User: The target is Glutaredoxin-1 from Steinernema carpocapsae.

Target sequence: MLLSEADFNVYNSQLAKSLSKQSNSRSQPLEQAQARSNISDATLLIMSSVFSRLSALFSTRASAARSPETMASVKSYVDELIASKKVVVFSKSYCPYCHKAKAALESFNLAPGAMDWIEIEQREDMGAIQDYMAEITGGRSVPRVFINGKFLGGGDDTVAAKKNGSLEAKLKEAGLL

Starting minibinder: SVIEEFLQFLREELAGELSEEEMQRELDILREQLSQLSDEQVRAMLNALRRMRRRGATREQYHRFADRMARQ

Backbone model:
Amino acid sequence: MLLSEADFNVYNSQLAKSLSKQSNSRSQPLEQAQARSNISDATLLIMSSVFSRLSALFSTRASAARSPETMASVKSYVDELIASKKVVVFSKSYCPYCHKAKAALESFNLAPGAMDWIEIEQREDMGAIQDYMAEITGGRSVPRVFINGKFLGGGDDTVAAKKNGSLEAKLKEAGLL
Amino acid sequence: SVIEEFLQFLREELAGELSEEEMQRELDILREQLSQLSDEQVRAMLNALRRMRRRGATREQYHRFADRMARQ
């Protein structure tokens, strides 16, 4: 999926509100096209310049830019965590699918320490962790949920596993219930 | 400030993707560009990116969004 239409519409709506406040005018209800026509040429060039730079920064970089030492360290860290007899989740704190997975897991009164919840967005090795997740699970996205050393799935998979009873079964097999 | 919030967002999303030298250079350039916009304009840009992060946007999705917005 390239770009959510909802995200595009939200940005343009917020831009329209910003311009309405700046103009201090009795602005019409702003639509995306109308707001864009009211932006000064200088402002539009600056915003375009910012997005152009962001586009370059978000371009795919080859994973070969990561040192072998970094990837070996990440592999050791992740493999050791996963090898525990716990629930292990790699997450980003702002991700709604991570929130859904957490709610599903926490609906089972797990003992303290039964779940390692790893927020990765502040880590310097975040990208390396996600690259390793892609290698061992087939996807970079969060959440990545492991139970007793076995990959369960992402957010949707975790919710589905709760609904069909397999999440409870897997937790019982691991001795976490 | 909203500019520093924006730069922190990028540091988080690009952590491990750039060397510290590259990161600092890019953030300094962006700070200068963003300083030419109102706080509300910067907030609107940041809010869009934060919404995409909350939805689990991939690097490719961020790239395509930014590319589309640059061409408008």

Reply: All structures and binding effects here are predictions, not measurements, and may be mistaken.

User: After R53Q+Q61H, does the binder bind more or less avidly?

Reply: Apparently neither; predicted binding looks unchanged, so the starting design remains the template. Binder Gln61 hydrogen-bonds to the backbone of target Met1, whereas His61 only grazes target Leu2 and Leu3, suggesting that bond is dispensable. Binder position 53 makes little contact either way.

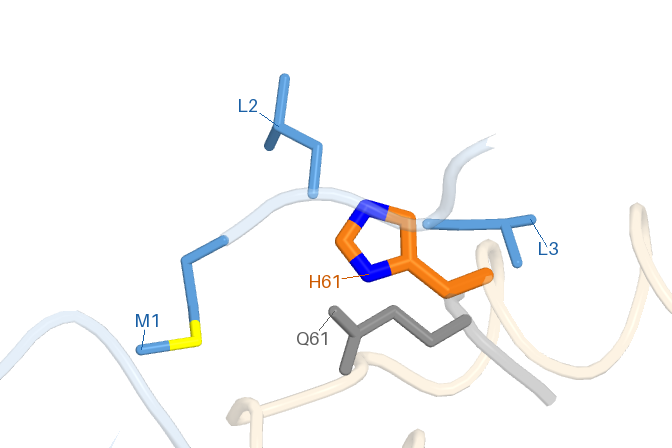
Q61H near target Met1, Leu2 and Leu3, with the old side chain gray, the new one orange and target residues blue. Throughout, dashed lines are the polar contacts of just the one model drawn; only those that persist from model to model count as bonds in the text.

User: Is binding preserved in the L18N+N47H+R53K+F65Y mutant?

Reply: Yes, essentially preserved in the prediction, and the template stays. Two light contacts firm up: binder Asn18 hydrogen-bonds to target Arg61, and Tyr65 rests against target Phe8 and Phe51. Lost packing against target Val50 and Leu54 may offset that.

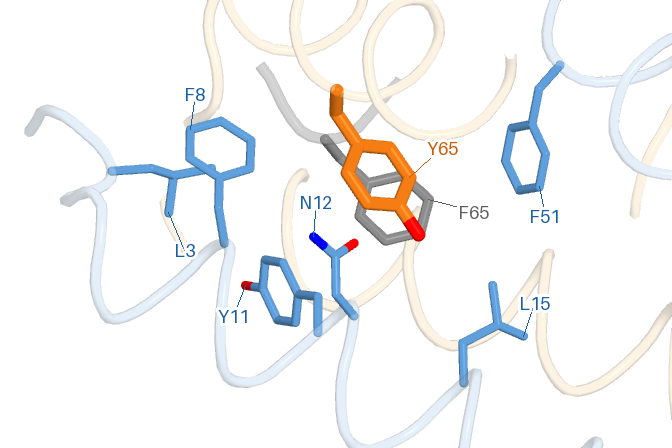
F65Y among target Phe8, Tyr11 and Phe51.

User: What's the verdict on A15D+A66H?

Reply: Unfavourable, with weaker predicted binding, so it is dropped. Binder Ala15 brushes target Met126, while Ala66 sits against target Leu54 and Ser55. Histidine may crowd that spot, but the mutant has no reliable pose to check.

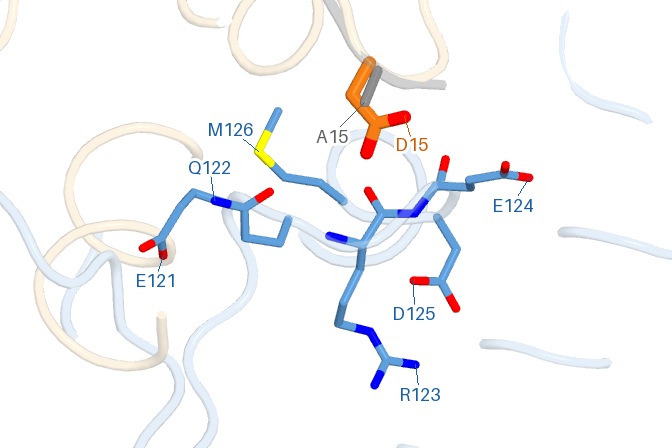
A15D laid onto the template's pose, near target Glu124 and Met126.

User: How does Q41L+M69A fare against the template?

Reply: It is predicted to fare better and becomes the template. Binder Gln41 hydrogen-bonds to target Gln22; Leu41 instead meets target Leu19, a hydrophobic pairing that may shield both from water. Shortening binder Met69 to alanine gives up target Tyr11 but keeps Phe8 and Phe51, and binder Phe65 now settles against that Phe51 too. Neither mutation can be credited alone.

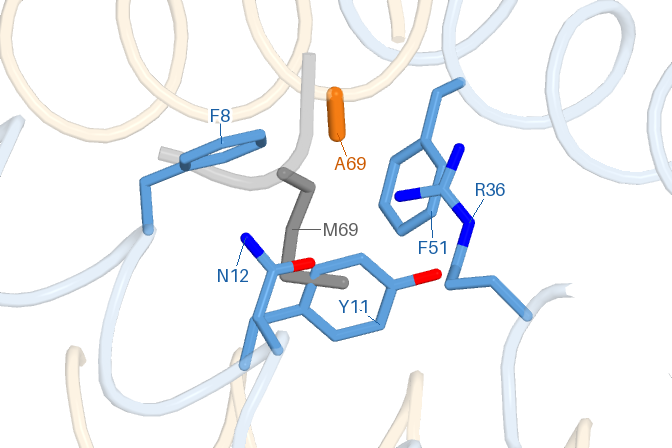
M69A beside target Phe8, Tyr11 and Phe51.

User: Does E26N+R59S disrupt association with the target?

Reply: No, modelled association is about the same, and the template stays. Binder Asn26 replaces glutamate's salt bridge to target Arg53 with a hydrogen bond. Binder Ser59 removes a positive charge near target Arg140 but loses most of arginine's contact with target Phe58, so the effects may cancel.

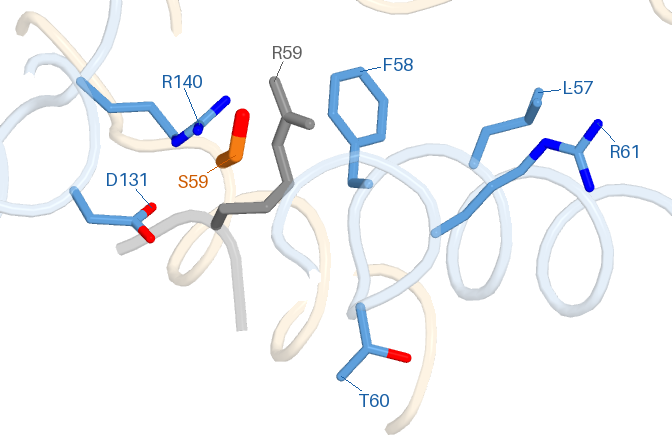
R59S near target Phe58, Arg61 and Arg140.

User: Would you expect E26N+L30F to loosen the binder's hold?

Reply: No, the expected hold is unchanged, as is the template. Binder Asn26 again hydrogen-bonds to target Arg53. The larger Phe30 keeps leucine's contacts with target Arg53 and Leu54 and adds Val50 and Leu57. Perhaps balancing this, binder Phe6 loses its packing against target Leu54, and binder Glu22 its salt bridge to target Arg61.

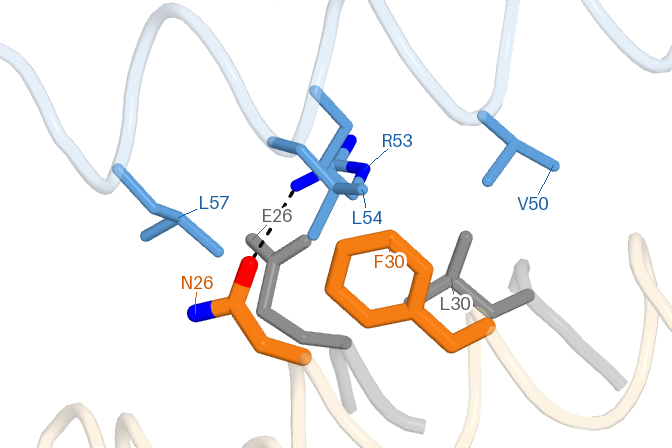
E26N+L30F beside target Val50, Arg53, Leu54 and Leu57.

User: After E17V+E21A+L30F+R59S, is binding more or less avid?

Reply: More avid, the prediction suggests, and this becomes the template. Binder Val17 lies against target Arg61, giving up glutamate's backbone hydrogen bond there and its salt bridge to target Arg140. Binder Ser59 now hydrogen-bonds to target Arg61 and Glu124, and binder Glu13 gains a salt bridge to that Arg61. Binder Phe30 again spans the target helix, while position 21 stays out of contact. L30F and R59S each looked neutral alongside E26N, so the gain may depend on the combination.

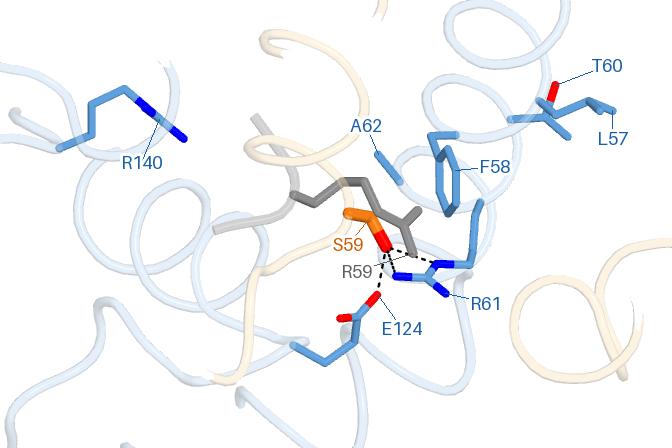
R59S with target Arg61, Ala62 and Glu124.

User: Is binding preserved in L37Y+R55F+Y62V+R68T?

Reply: No, predicted binding is greatly reduced, and the template stays. No dependable pose emerges. Possible costs include losing binder Arg55's salt bridge to target Asp7, disturbing binder Leu37's fit against target Ile46 and Met47, and shrinking binder Tyr62 and Arg68, which cover target Phe58 and Phe8 respectively.

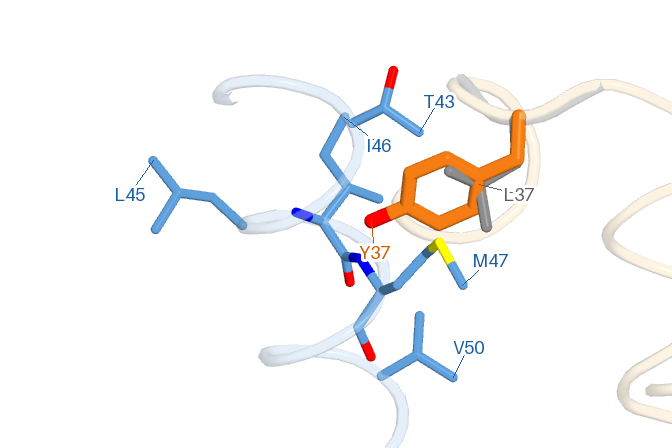
L37Y laid onto the template's pose, near target Ile46 and Met47.

User: What's the verdict on Y62K+A66D+A69R?

Reply: Very unfavourable, with far weaker computed binding, so it is dropped. In the template, these positions cover target Phe8, Phe51, Leu54 and Phe58. None of the replacements keeps a steady contact, and the binder shifts, probably because burying charges against such a nonpolar surface is costly.

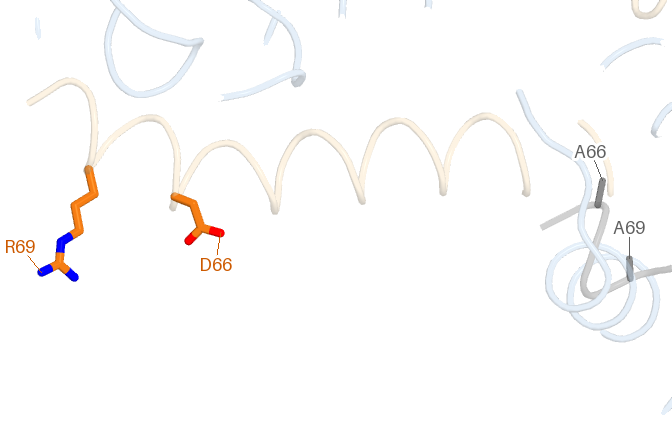
A66D+A69R, with the template laid onto the mutant's pose.

User: How does Q61Y+F65S+A66Y compare with the template?

Reply: It fares far worse in the prediction and is discarded. The binder sits differently, with no mutated residue in steady contact. Its Ser65 lacks the ring that met target Phe8, Tyr11 and Phe51, and its Tyr66 probably overfills alanine's space against target Phe51, Leu54 and Ser55.

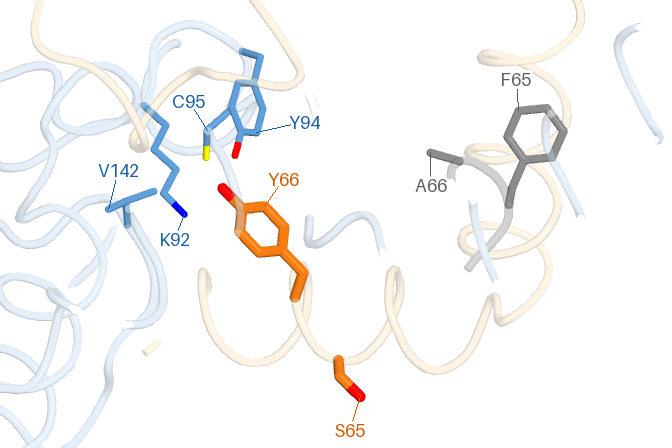
F65S+A66Y near target Lys92 and Tyr94, with the template laid onto the mutant's pose.

User: Does L14A+E26W+L49M+G56L disrupt association?

Reply: Yes, predicted association is severely disrupted, so the template stays. Binder Leu14 and Glu26 both touch target Leu57, and Glu26 pairs with target Arg53. Alanine offers less packing and tryptophan cannot form that salt bridge, but without a trustworthy pose the cause is uncertain.

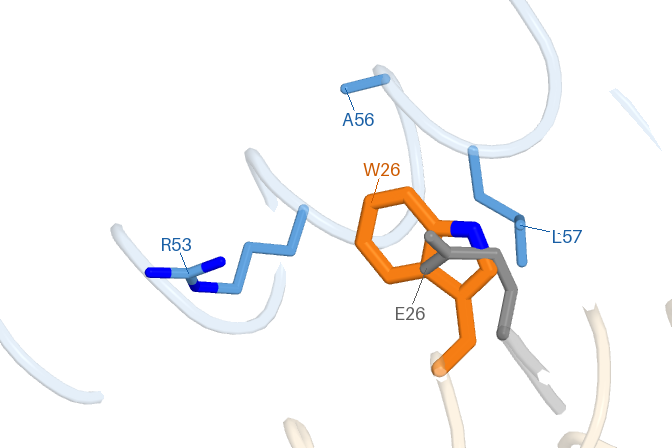
E26W beside target Arg53, Ala56 and Leu57.

User: Would you expect E26Q+I29T+A57K+R68F to loosen the hold?

Reply: Yes, it is expected to loosen greatly, and the mutant is dropped. The local contacts don't explain this: binder Gln26 and Thr29 still meet target Arg53, Phe68 keeps target Phe8, and Lys57 gains a salt bridge to target Asp7. The pose shifts, however, and binder Ser59 loses target Arg61, which may matter more.

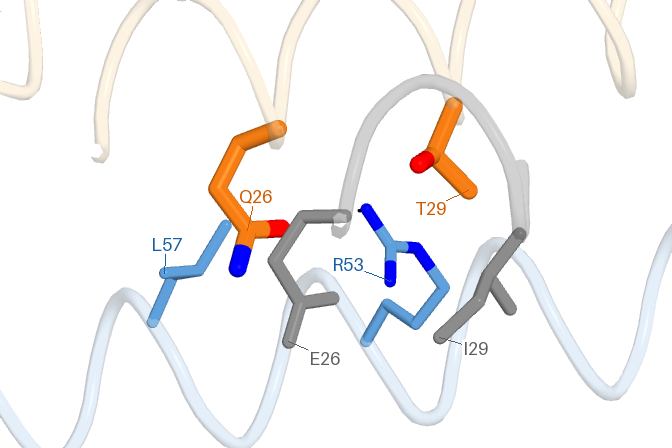
E26Q+I29T beside target Arg53 and Leu57.

User: After F30L+S59R, does it bind more or less avidly?

Reply: Less avidly, by prediction, so the template keeps Phe30 and Ser59. Binder Leu30 no longer reaches target Leu57, and Arg59 trades serine's hydrogen bonds for contact with target Phe58. The pose shifts, and binder Glu13 loses its bonds to target Arg61. This reversal supports the earlier pair without separating their contributions.

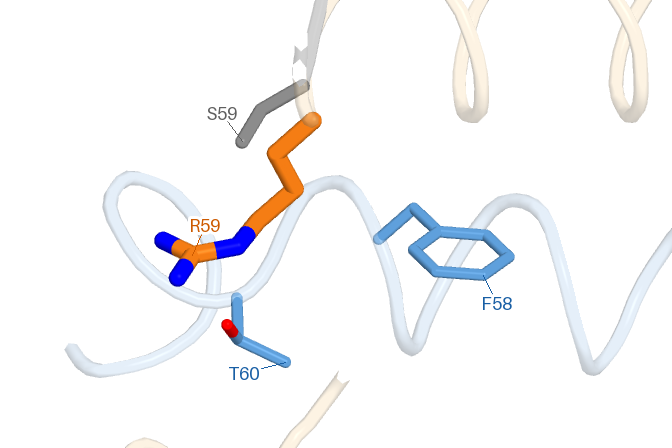
S59R near target Phe58 and Thr60, with the template laid onto the mutant's pose.

User: Is binding preserved in E26N+N47D+R71N?

Reply: Preserved and improved in the prediction, making this the template. Binder Asn71 rests against target Tyr94, whereas Arg71 had no steady partner. Binder Asn26 again swaps a salt bridge for a hydrogen bond to target Arg53, and binder Asp47 makes no lasting contact. Binder Leu14 also regains target Phe58. Since earlier E26N mutants looked neutral, the new packing is a plausible but unproven explanation.

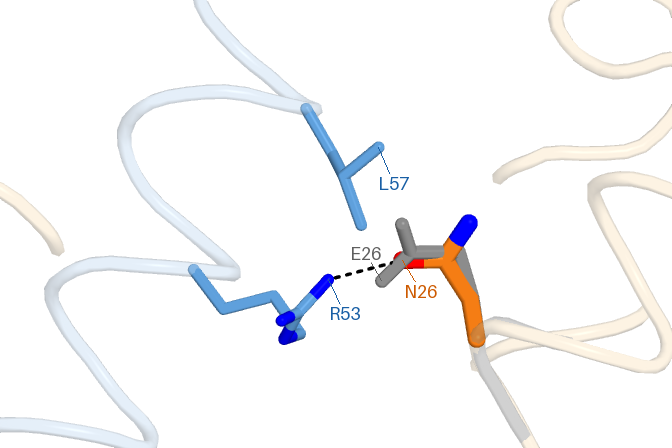
E26N beside target Arg53 and Leu57, with the earlier binder laid onto the mutant's pose.

User: What's the verdict on L49F+M52H+Q72T?

Reply: Strongly unfavourable, with much weaker predicted binding; the template stays. Binder Leu49 skims target Leu54, Met52 meets target Asp7, and Gln72 meets target Phe8. New rings at binder positions 49 and 52 might disturb helix packing, but the mutant cannot be placed reliably enough to tell.

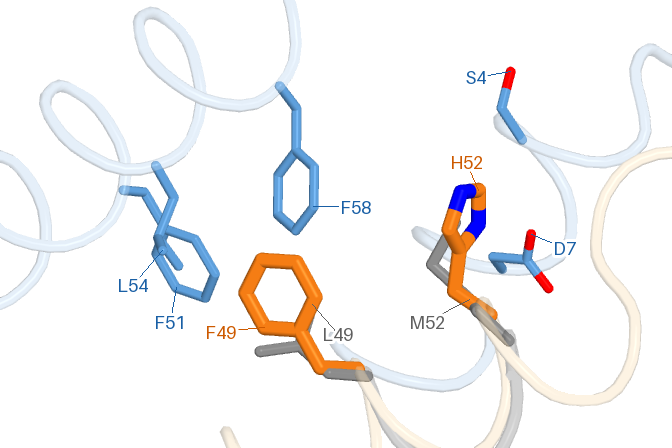
L49F+M52H laid onto the template's pose, near target Asp7, Phe51 and Leu54.

User: How does F6K+L49Y+Q72M fare?

Reply: Far worse than the template, as modelled, so it is dropped. Binder Tyr49 gains hydrogen bonds to target Ser55 and the Phe51 backbone, while position 72 moves from target Phe8 to Leu15. But the pose shifts, separating binder Phe30 from target Val50 and breaking binder Glu13's salt bridge to target Arg61. Lysine in place of Phe6 may also unsettle the binder's core.

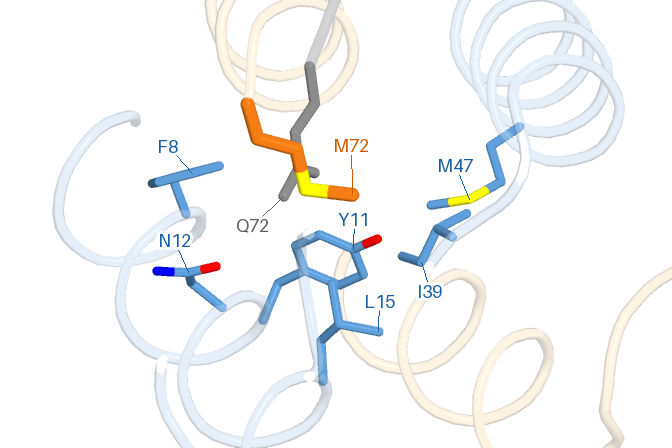
Q72M near target Phe8 and Leu15, with the template laid onto the mutant's pose.

User: Which design is best overall, and what does this target want?

Reply: The best carries E17V+E21A+E26N+L30F+Q41L+N47D+R59S+M69A+R71N. It is predicted to bind far better than the start, with a confidently modelled interface.

Final sequence: SVIEEFLQFLREELAGVLSEAEMQRNLDIFREQLSQLSDELVRAMLDALRRMRRRGATSEQYHRFADRAANQ

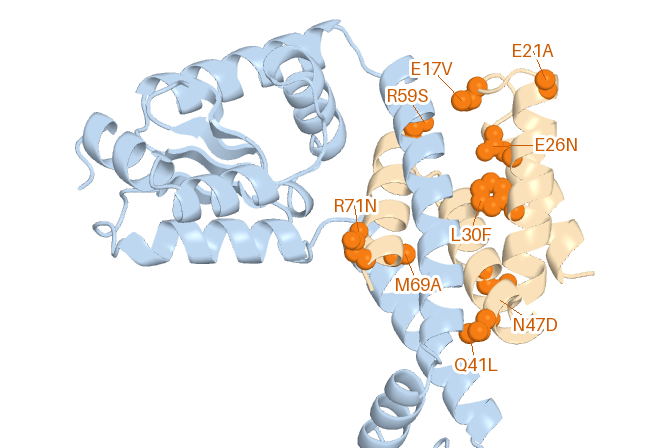
The final complex, with the target pale blue, the binder pale orange and side chains that differ from the start as orange spheres.

The predictions favor hydrophobic coverage of the target's helices. Binder Leu14, Phe30 and Tyr62 cover the strip formed by target Val50, Leu54, Leu57 and Phe58, and binder Leu37 extends this to target Ile46 and Met47. Binder Met45 and an aromatic residue at 65 meet the cluster of target Phe8, Tyr11 and Phe51, with small alanines at binder positions 66 and 69 apparently allowing a close approach.

Around that core, they favor polar partners: binder Glu13 and Ser59 for target Arg61, Asn26 or Glu26 for target Arg53, Arg55 for target Asp7, and possibly Asn71 for target Tyr94.

Although the evidence comes from combined mutations, the predictions argue against bulk or charge at binder position 66, charges at 62 and 69, losing the ring at 65, and aromatic residues at 49. They also disfavor gaining local contacts at the expense of the network around target Arg61.